# Engineering a minibinder against an AAA-type ATPase protein

The target was an ATPase AAA-type core domain-containing protein, and the sequence used may represent just one of its domains. The site combined a helix and loop near the N terminus with helical and loop residues toward the C terminus, offering both acidic and hydrophobic side chains.

Target sequence: MTEDKKELLFSYIKANVAPILVDFITSKDVKNAIVLPASISSNNLNGHYEETEFLPPQWLREILNSKDAKILVIDNIDSISKEEQLKFSELLEHRKISTFNLPDNCVIIVTAKNINKDTINEEIFSLLARI

Starting binder sequence: MKLSKKDIKILKKLKKKIKKNPGLYSRRMFSFANNAFQVVLLYSNTKSPIAIKHAKDEAKYKEKFSKKEIKKRPKFTKEVFKEIVKVAKKLYKS

The two are predicted to dock like this:
Amino acid sequence: MTEDKKELLFSYIKANVAPILVDFITSKDVKNAIVLPASISSNNLNGHYEETEFLPPQWLREILNSKDAKILVIDNIDSISKEEQLKFSELLEHRKISTFNLPDNCVIIVTAKNINKDTINEEIFSLLARI
Amino acid sequence: MKLSKKDIKILKKLKKKIKKNPGLYSRRMFSFANNAFQVVLLYSNTKSPIAIKHAKDEAKYKEKFSKKEIKKRPKFTKEVFKEIVKVAKKLYKS
């Protein structure tokens, strides 16, 4: 990652005004990251009910129980269809899974190798700040 | 880059409204306003010239990319959007 792009990423993380869309990041670029592949199953993304009890997904429990701010990375959103990308809409728009809210300091980063109208759902793109 | 005291006051008010009433401004409705608002917030938080220039360019690009979604926004979001864009345009000139 170039120095200009590192400055952009750092600035957008600090401002935390919207989920960030970037082409590539490494573990050296961000610390305390939880990485979800875009292909993540519905149960692993959203959790599920057993009887009357909602069981939140493991990644969410890790963030909620952490004393440190976590960065959530959704990796390669362009690797799934535009229609499937919509599974992230509630998380990206409302920062919610079921009744649980992400902590205000949790930054969401979304990666995509190809960013254009053929690869990224327009509704999803409208929720993201591209760097 | 120079903001008037009036512009800063408007931005602080808007930031407080969003934090107190997150349901009032859905991110989809806020997304276009958020692009211009991102420019203002980035300036207020980082003062990085590279980040400010980038955010200004991206606000223009995102508007072209997402025109249909932006046109679906309710009236009151449009009014907030106009205020944010007005302030963001002043930042572009500085």
């Amino acid at each position: 990652m170039t120095e200009d792009k590192k400055e952009l990423l750092f600035s957008y993380i600090k401002a935390n005004v919207a989920p960030i869309l970037v082409d590539f990041i490494t573990s050296k670029d961000v610390k305390n990251a939880i990485v979800l592949p875009a292909s993540i199953s519905s149960n692993n993304l959203n959790g599920h009910y057993e009887e009357t009890e909602f069981l939140p997904p493991q990644w969410l429990r890790e963030i909620l129980n952490s004393k440190d701010a976590k960065i959530l990375v959704i990796d390669n959103i362009d690797s799934i269809s535009k229609e499937e990308q919509l599974k992230f809409s509630e998380l990206l728009e409302h920062r919610k899974i079921s009744t649980f809210n992400l902590p205000d300091n949790c930054v969401i980063i979304v990666t995509a190798k190809n960013i254009n109208k053929d690869t990224i759902n327009e509704e999803i793109f409208s929720l993201l700040a591209r760097i | 880059m120079k903001l008037s005291k009036k512009d800063i006051k408007i931005l602080k008010k808007l930031k407080k409204k969003i934090k107190k009433n997150p349901g009032l401004y859905s991110r989809r409705m806020f997304s276009f306003a958020n692009n211009a608002f991102q420019v203002v917030l980035l300036y207020s938080n980082t003062k990085s010239p590279i980040a400010i220039k980038h955010a200004k360019d991206e606000a223009k690009y995102k508007e072209k990319f997402s025109k249909k979604e932006i046109k679906k926004r309710p009236k009151f979001t449009k009014e907030v959007f106009k205020e944010i864009v007005k302030v963001a345009k002043k930042l572009y000139k500085s």

All structures and effects described here came from computational prediction, not measurement. The starting design, a helical minibinder of 94 residues, could not be placed reliably on the target. Each variant was made from, and compared with, the best design so far, called the current lead.

## 1. F65Q+S66G

Put simply, F65Q+S66G was predicted to make the binder stick more tightly, and the variant became the current lead. Both positions lay in binder helix 3, and neither new residue made a consistent contact with the target. The contacts therefore did not explain the gain.

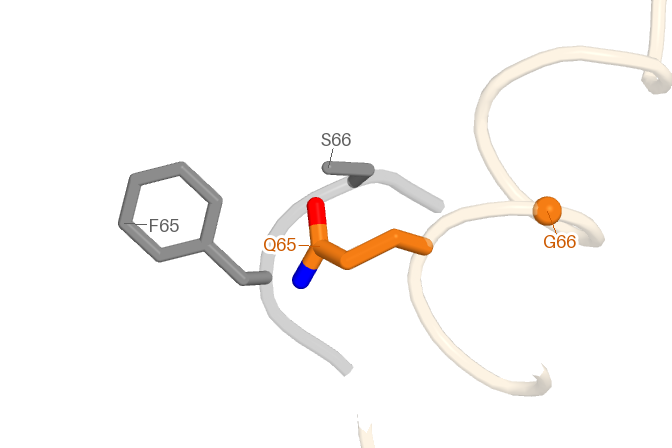
F65Q+S66G, with the old binder laid onto the new pose, old side chains in gray and new ones in orange; target residues, blue in close-ups, are too distant to appear. Throughout, dashed lines are the polar contacts of just the one model drawn; the text counts only contacts that most of the models share.

## 2. R27I+S48P

Against the current lead, R27I+S48P was far worse in predicted binding and was discarded. R27 in binder helix 2 had formed a salt bridge with target E123, and S48 in a binder loop had hydrogen-bonded to target E7. The variant had no reliable placement, perhaps because neither isoleucine nor proline could replace those polar interactions.

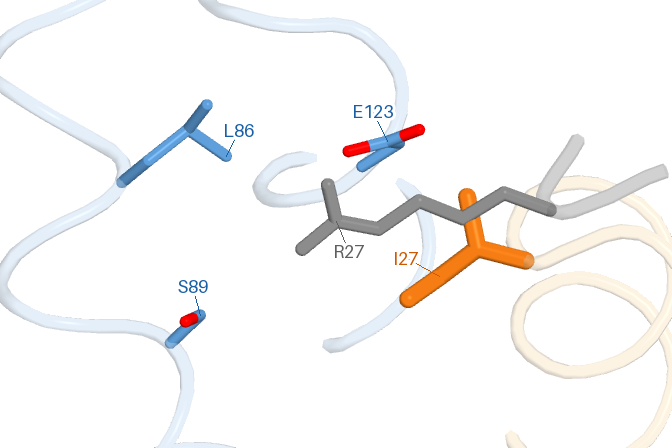
R27I beside target L86, S89 and E123.

## 3. R27Y+Q38W

As a result of R27Y+Q38W, predicted affinity increased greatly, and both mutations were kept. Binder Y27 exchanged the salt bridge with target E123 for a hydrogen bond and lay against both E122 and E123. Farther along helix 2, Q38 had touched only target A18, whereas W38 spread across V17, A18, L127, L128 and A129.

The broad indole ring plausibly suited this hydrophobic patch, although its contribution could not be separated from that of the tyrosine.

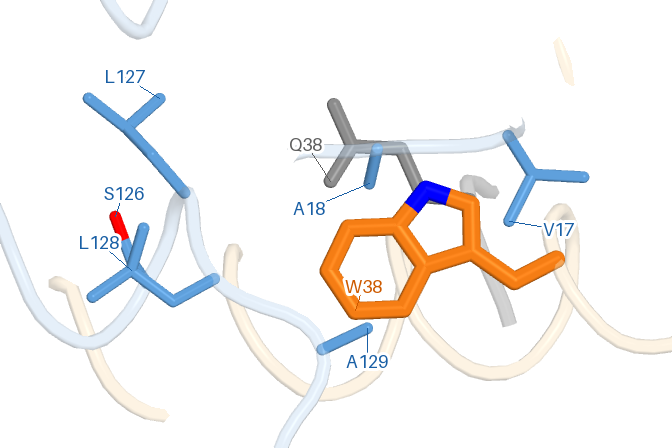
Q38W among target V17, A18, S126, L127, L128 and A129.

## 4. L42I+I50L

Consider L42I+I50L. Relative to the current lead, predicted affinity was sharply lowered, and the pair was dropped. In binder helix 2, I42 kept the contact with target Y12 and added V17. In helix 3, L50 kept target E7 and L8 and added D4. These wider contacts did not account for the decline or reveal which mutation caused it.

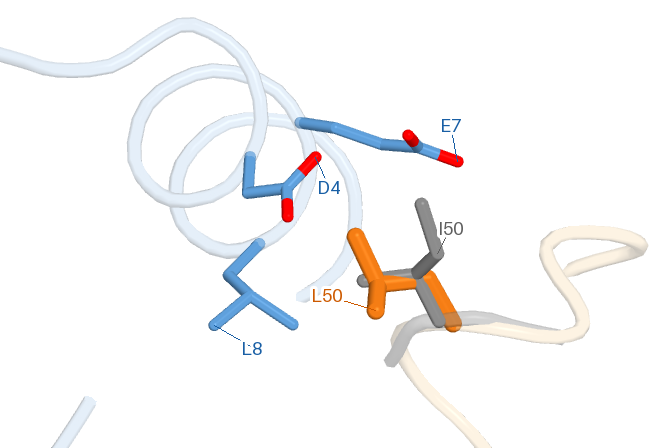
I50L beside target D4, E7 and L8.

## 5. Y27H+I50E

Y27H+I50E was predicted to make the binder stick much less tightly, so the current lead stood. No dependable complex emerged. Histidine may have lacked the reach of binder Y27 toward target E122 and E123, while glutamate at binder position 50 would have put a negative charge where isoleucine had rested against target E7 and L8.

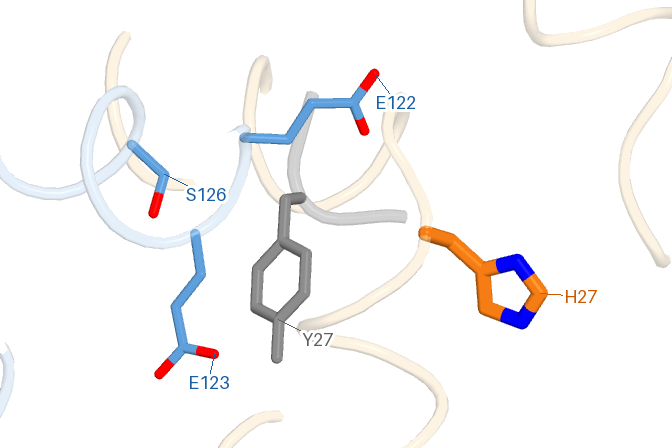
Y27H laid onto the earlier design's pose, with target E122, E123 and S126.

## 6. F30M+A51M

F30M+A51M ranked far below the current lead in predicted binding and was set aside. F30 in binder helix 2 had grazed target S126 and L127, but M30 made no lasting contact. In helix 3, M51 pressed against target S11 and Y12, which alanine had only brushed.

Binder L42 gained contact with target V17, but N45 lost target A15 and S48 lost target E7. The larger side chain at position 51 may have wedged this end of the interface apart.

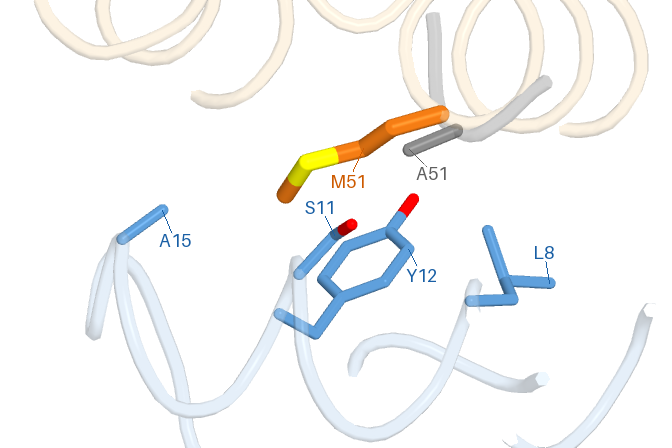
A51M beside target L8, S11, Y12 and A15.

## 7. Y27F+K62W

With Y27F+K62W, predicted affinity decreased, and the current lead was retained. The binder shifted: F27, lacking the tyrosine hydroxyl, lost the hydrogen bond to target E123 and settled against I115, N116, K117, I120, E122 and F125. K62 in binder helix 3 had touched target F125, whereas W62 found no regular partner.

Binder K19 switched its salt bridge from target E93 to E123, and binder K15 bonded to the backbone of target S126. Meanwhile, binder R28 and S31 lost target E122 and S126, respectively. The new arrangement apparently did not compensate for the old one.

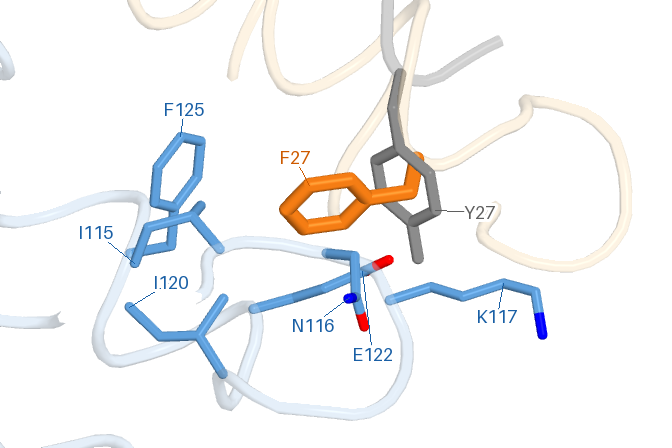
Y27F with the old binder laid onto the new pose, beside target I115, N116, K117, I120, E122 and F125.

## 8. Y27E+L42Y

Consider Y27E+L42Y. Modelled affinity fell far below that of the current lead, and the variant, whose position on the target was uncertain, was rejected. Target E122 and E123 may have repelled a glutamate at binder position 27. Tyrosine may also have been too bulky where binder L42 had met target Y12.

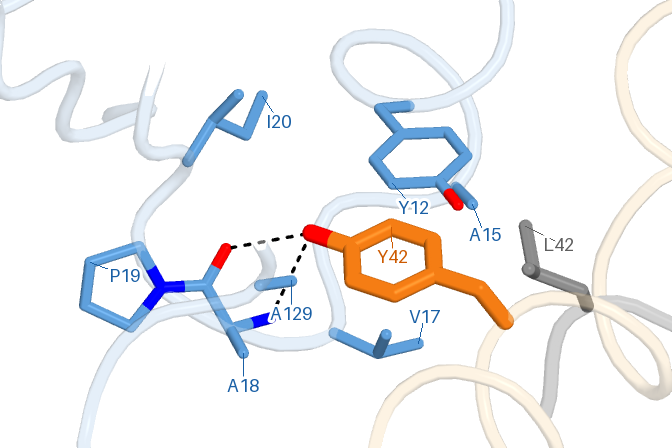
L42Y near target Y12, A15, V17, A18, P19, I20 and A129.

## 9. S31G+N45R

Put simply, S31G+N45R tightened predicted binding, and both helix 2 mutations were carried forward. G31 only skimmed target S126, against which serine had packed. R45 preserved the contact with target A15, added a hydrogen bond to its backbone and reached V17. An unfavorable approach between binder E69 and target E122 also disappeared.

Arginine's length and hydrogen-bond donors may have suited the end of the target helix, though neither mutation was tested alone.

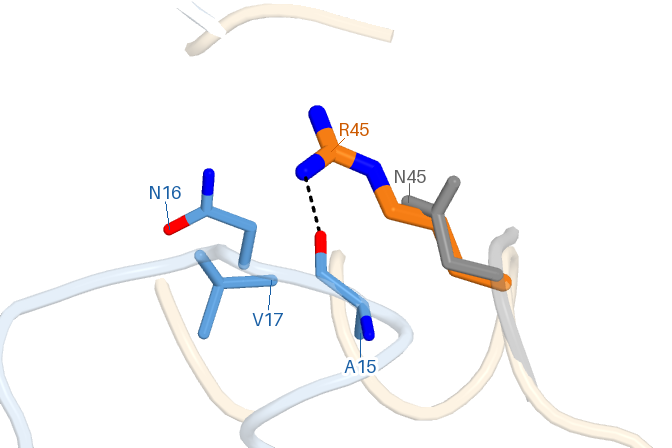
N45R beside target A15, N16 and V17.

## 10. N34R+W38A

Compared with the current lead, N34R+W38A was far worse in computed affinity and was not kept. N34 in binder helix 2 had hydrogen-bonded to the backbone of target S126, and W38 had covered the hydrophobic patch. The variant had no credible binding geometry. Alanine probably left much of that patch uncovered, but the arginine could also have contributed.

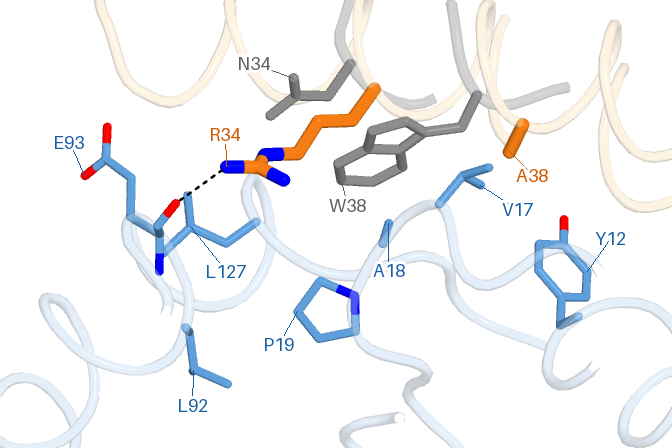
N34R+W38A with target Y12, V17, A18, P19, L92, E93 and L127.

## 11. K15Y+R45Y

As a result of K15Y+R45Y, predicted affinity decreased steeply, leaving the current lead in place. K15 in binder helix 1 had formed a salt bridge with target E93, and R45 had bonded to the backbone of target A15. The variant could not be positioned with confidence. Removing these positive charges may have been costly against so acidic a site.

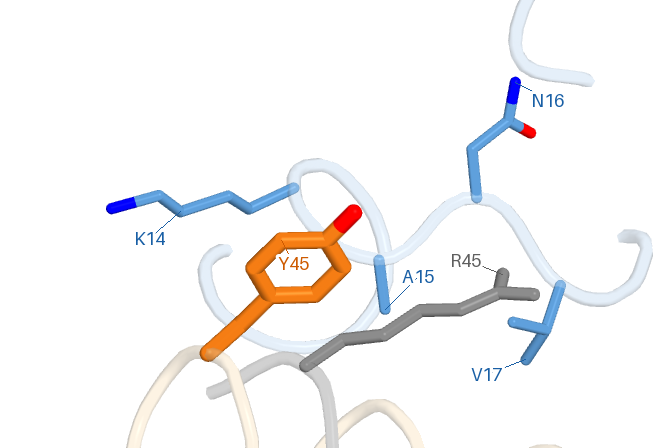
R45Y beside target K14, A15, N16 and V17.

## 12. N35I+S48K

Consider N35I+S48K. Expected affinity was greatly lowered, and the pair was discarded. In binder helix 2, I35 lost asparagine's faint contacts with target L128, A129 and R130. Binder K48 merely brushed target E7 and S11, giving up serine's hydrogen bond to E7. Despite its complementary charge, lysine formed no salt bridge, suggesting that a short side chain fitted this loop better.

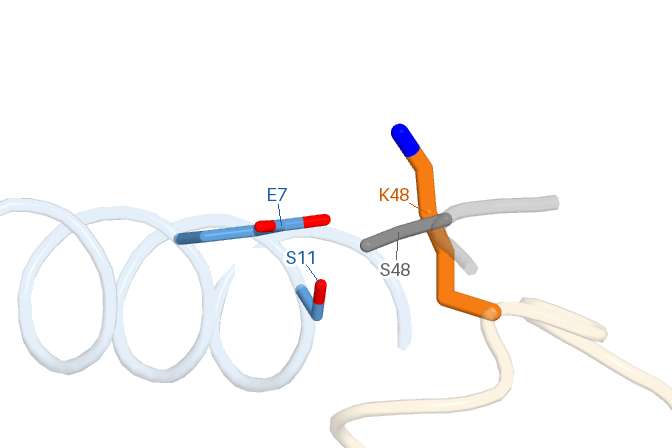
S48K beside target E7 and S11.

## 13. F30H+L41Y

F30H+L41Y was predicted to make the binder hold far less tightly, and neither helix 2 mutation was adopted. F30 had rested on target S126, whereas H30 made only glancing contacts with E93, S126 and L127. Y41 touched target V17, as leucine had. Both replacements were more polar, but the modest contact changes did not explain so large a loss.

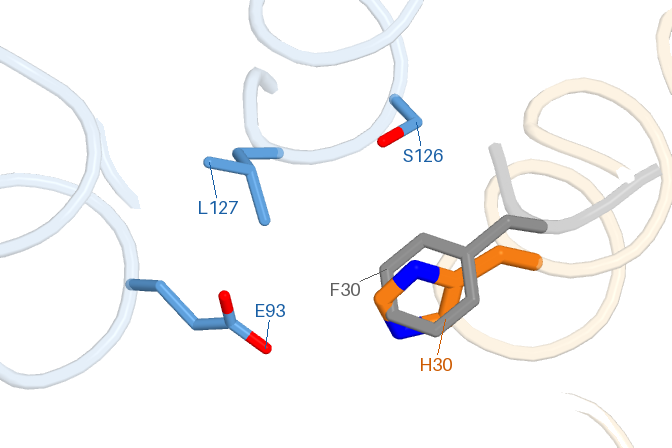
F30H beside target E93, S126 and L127.

## 14. L42I+F76E

L42I+F76E bettered the current lead in predicted binding and replaced it. Binder L42 had contacted target S11 and Y12, while I42 contacted Y12 and V17, a more hydrophobic pairing. Position 76 in binder helix 4 had no persistent target contact before or after.

Either mutation could have supplied the gain. Because L42I was acceptable here, suspicion for variant 4 shifted toward I50L, although the two backgrounds differed.

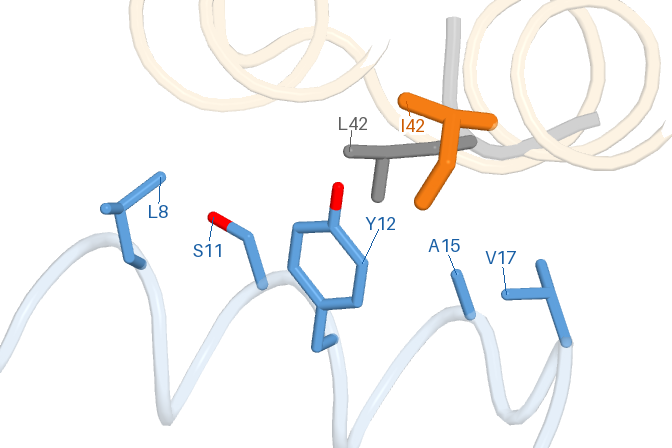
L42I among target L8, S11, Y12, A15 and V17.

## 15. N34R+I50L

Following N34R+I50L, computed affinity decreased markedly, and the variant was dropped. Binder R34 hydrogen-bonded to target S126 and formed a salt bridge with E93, while binder K19 lost its own bridge to E93. L50 again added target D4 to E7 and L8, and binder T46 gained target K14 and A15. The new salt bridge may simply have displaced an existing one, and leucine's shape remained suspect at position 50.

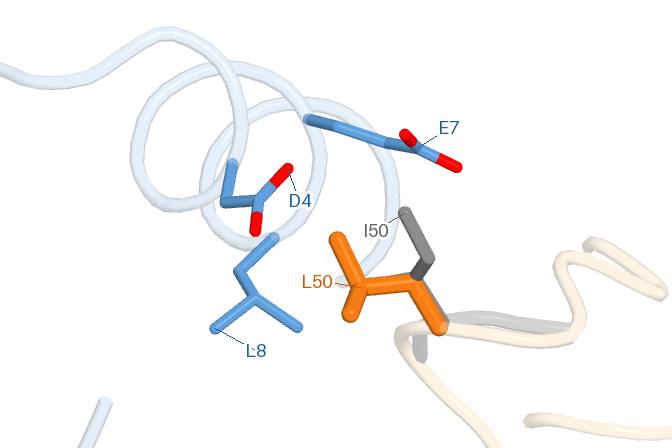
I50L with target D4, E7 and L8.

## 16. K19F+H54I

Consider K19F+H54I. Predicted affinity was much lower than that of the current lead, which was retained. K19 in binder helix 1 had formed salt bridges with target E93 and E123. H54 in helix 3 had nestled against target L8, Y12 and I131 while hydrogen-bonding to the backbone of R130. Nonpolar side chains could supply neither the bridges nor that bond, which may explain why no reliable complex emerged.

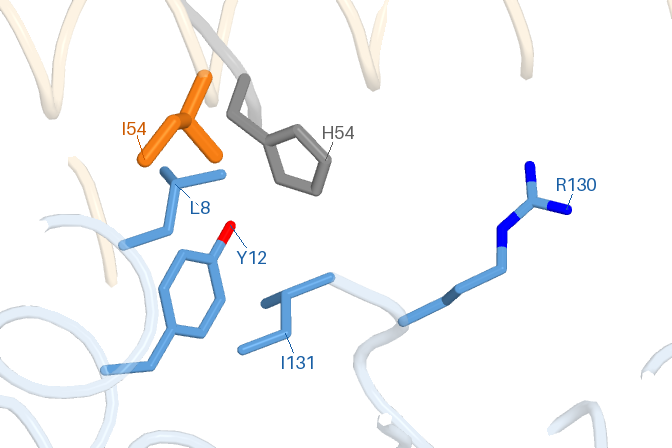
H54I laid onto the earlier design's pose, with target L8, Y12, R130 and I131.

## 17. N34R+L91A

Put simply, N34R+L91A greatly weakened predicted binding and was rejected. Binder R34 retained the hydrogen bond to the backbone of target S126, bridged to E93 and touched L127. Position 91 in binder helix 4 had no sustained target contact with either side chain.

These contacts left the loss unexplained. Every variant containing N34R had fared poorly, which argued against arginine there, but L91A might also have disturbed the binder's own packing.

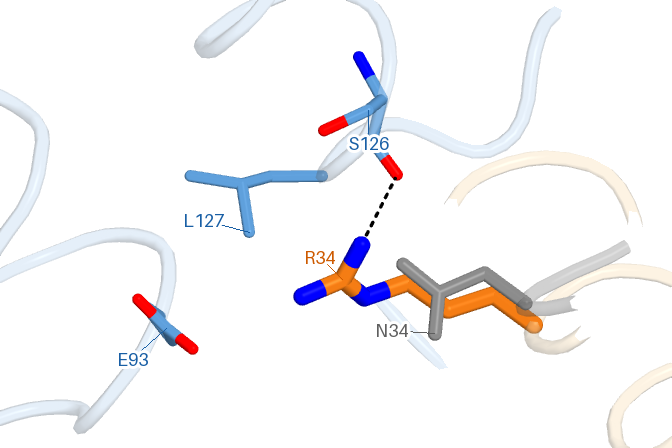
N34R beside target E93, S126 and L127.

## 18. Q65D+I70V

Q65D+I70V was about equivalent to the current lead in predicted binding and was not carried forward. In binder helix 3, D65 gained a salt bridge with target K117, while position 70 remained without a steady partner. Binder R28 also reached K117, but K62 lost target F125. The gains and the loss may have cancelled out.

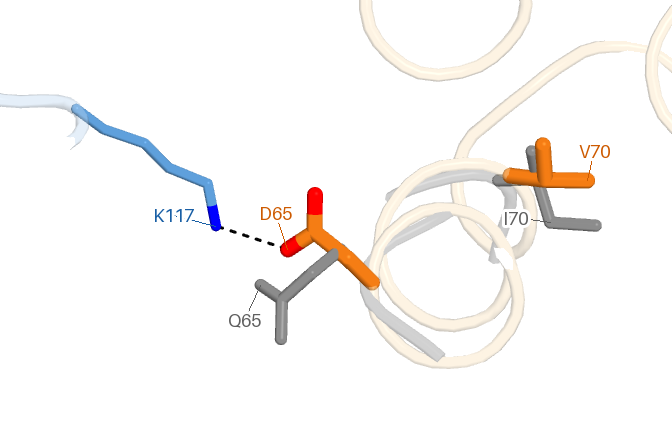
Q65D+I70V with target K117.

## 19. R45L+A55S

As a result of R45L+A55S, predicted affinity decreased sharply, and the current lead stood. The variant had no trustworthy placement. Leucine could not reproduce the hydrogen bonds from binder R45 to the backbone of target A15 and N16, a plausible cause. Serine also added polarity in binder helix 3, where A55 had lightly touched target Y12.

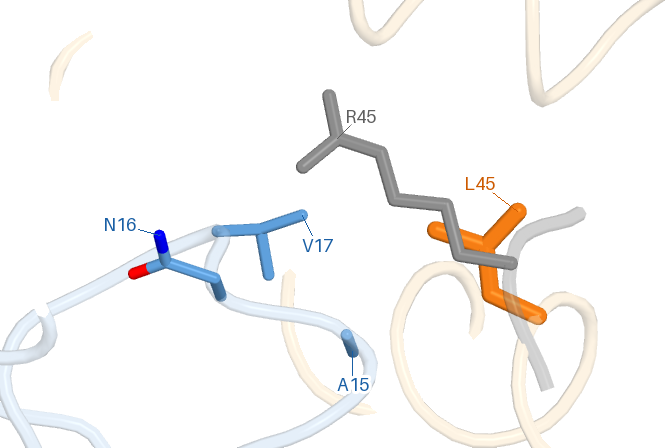
R45L beside target A15, N16 and V17.

## The final design and what the predictions favored

Variant 14 was the best design overall, carrying R27Y+S31G+Q38W+L42I+N45R+F65Q+S66G+F76E. Its predicted binding was far better than that of the starting design, and its interface was modelled with confidence.

Final binder sequence: MKLSKKDIKILKKLKKKIKKNPGLYSYRMFGFANNAFWVVLIYSRTKSPIAIKHAKDEAKYKEKQGKKEIKKRPKETKEVFKEIVKVAKKLYKS

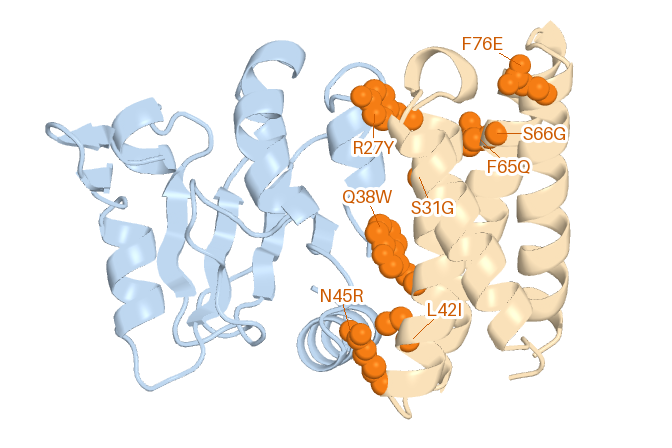
The final complex, with the target in pale blue, the binder in pale orange and side chains that differ from the start as orange spheres.

The predictions favored a hydrophobic center on binder helix 2. A large aromatic residue, W38, covered target V17, A18 and L127 to A129, while aliphatic L41 and I42 met V17, with I42 also touching Y12. From helix 3, branched I50 lay against target E7 and L8, and H54 combined ring packing with a hydrogen bond to the backbone of target R130.

Around this center, they favored hydrogen-bond donors of suitable length: binder Y27 for target E123, compact N34 for the S126 backbone, long R45 for the backbone of A15 and N16, and small S48 for E7 and S11. Complementary charges completed the interface, pairing binder K19 with target E93 and E123, R28 with E122, and E58 with R130. Binder K62 added packing against target F125.

The predictions disfavored variants that shrank binder W38, put glutamate at positions 27 or 50, enlarged positions 34, 48 or 51, swapped I50 for leucine, or made K19, R45 or H54 nonpolar. Because mutations always came in pairs, each preference remained an inference. Across the series, preserving well-fitted interactions was a better guide to predicted binding than simply adding contacts.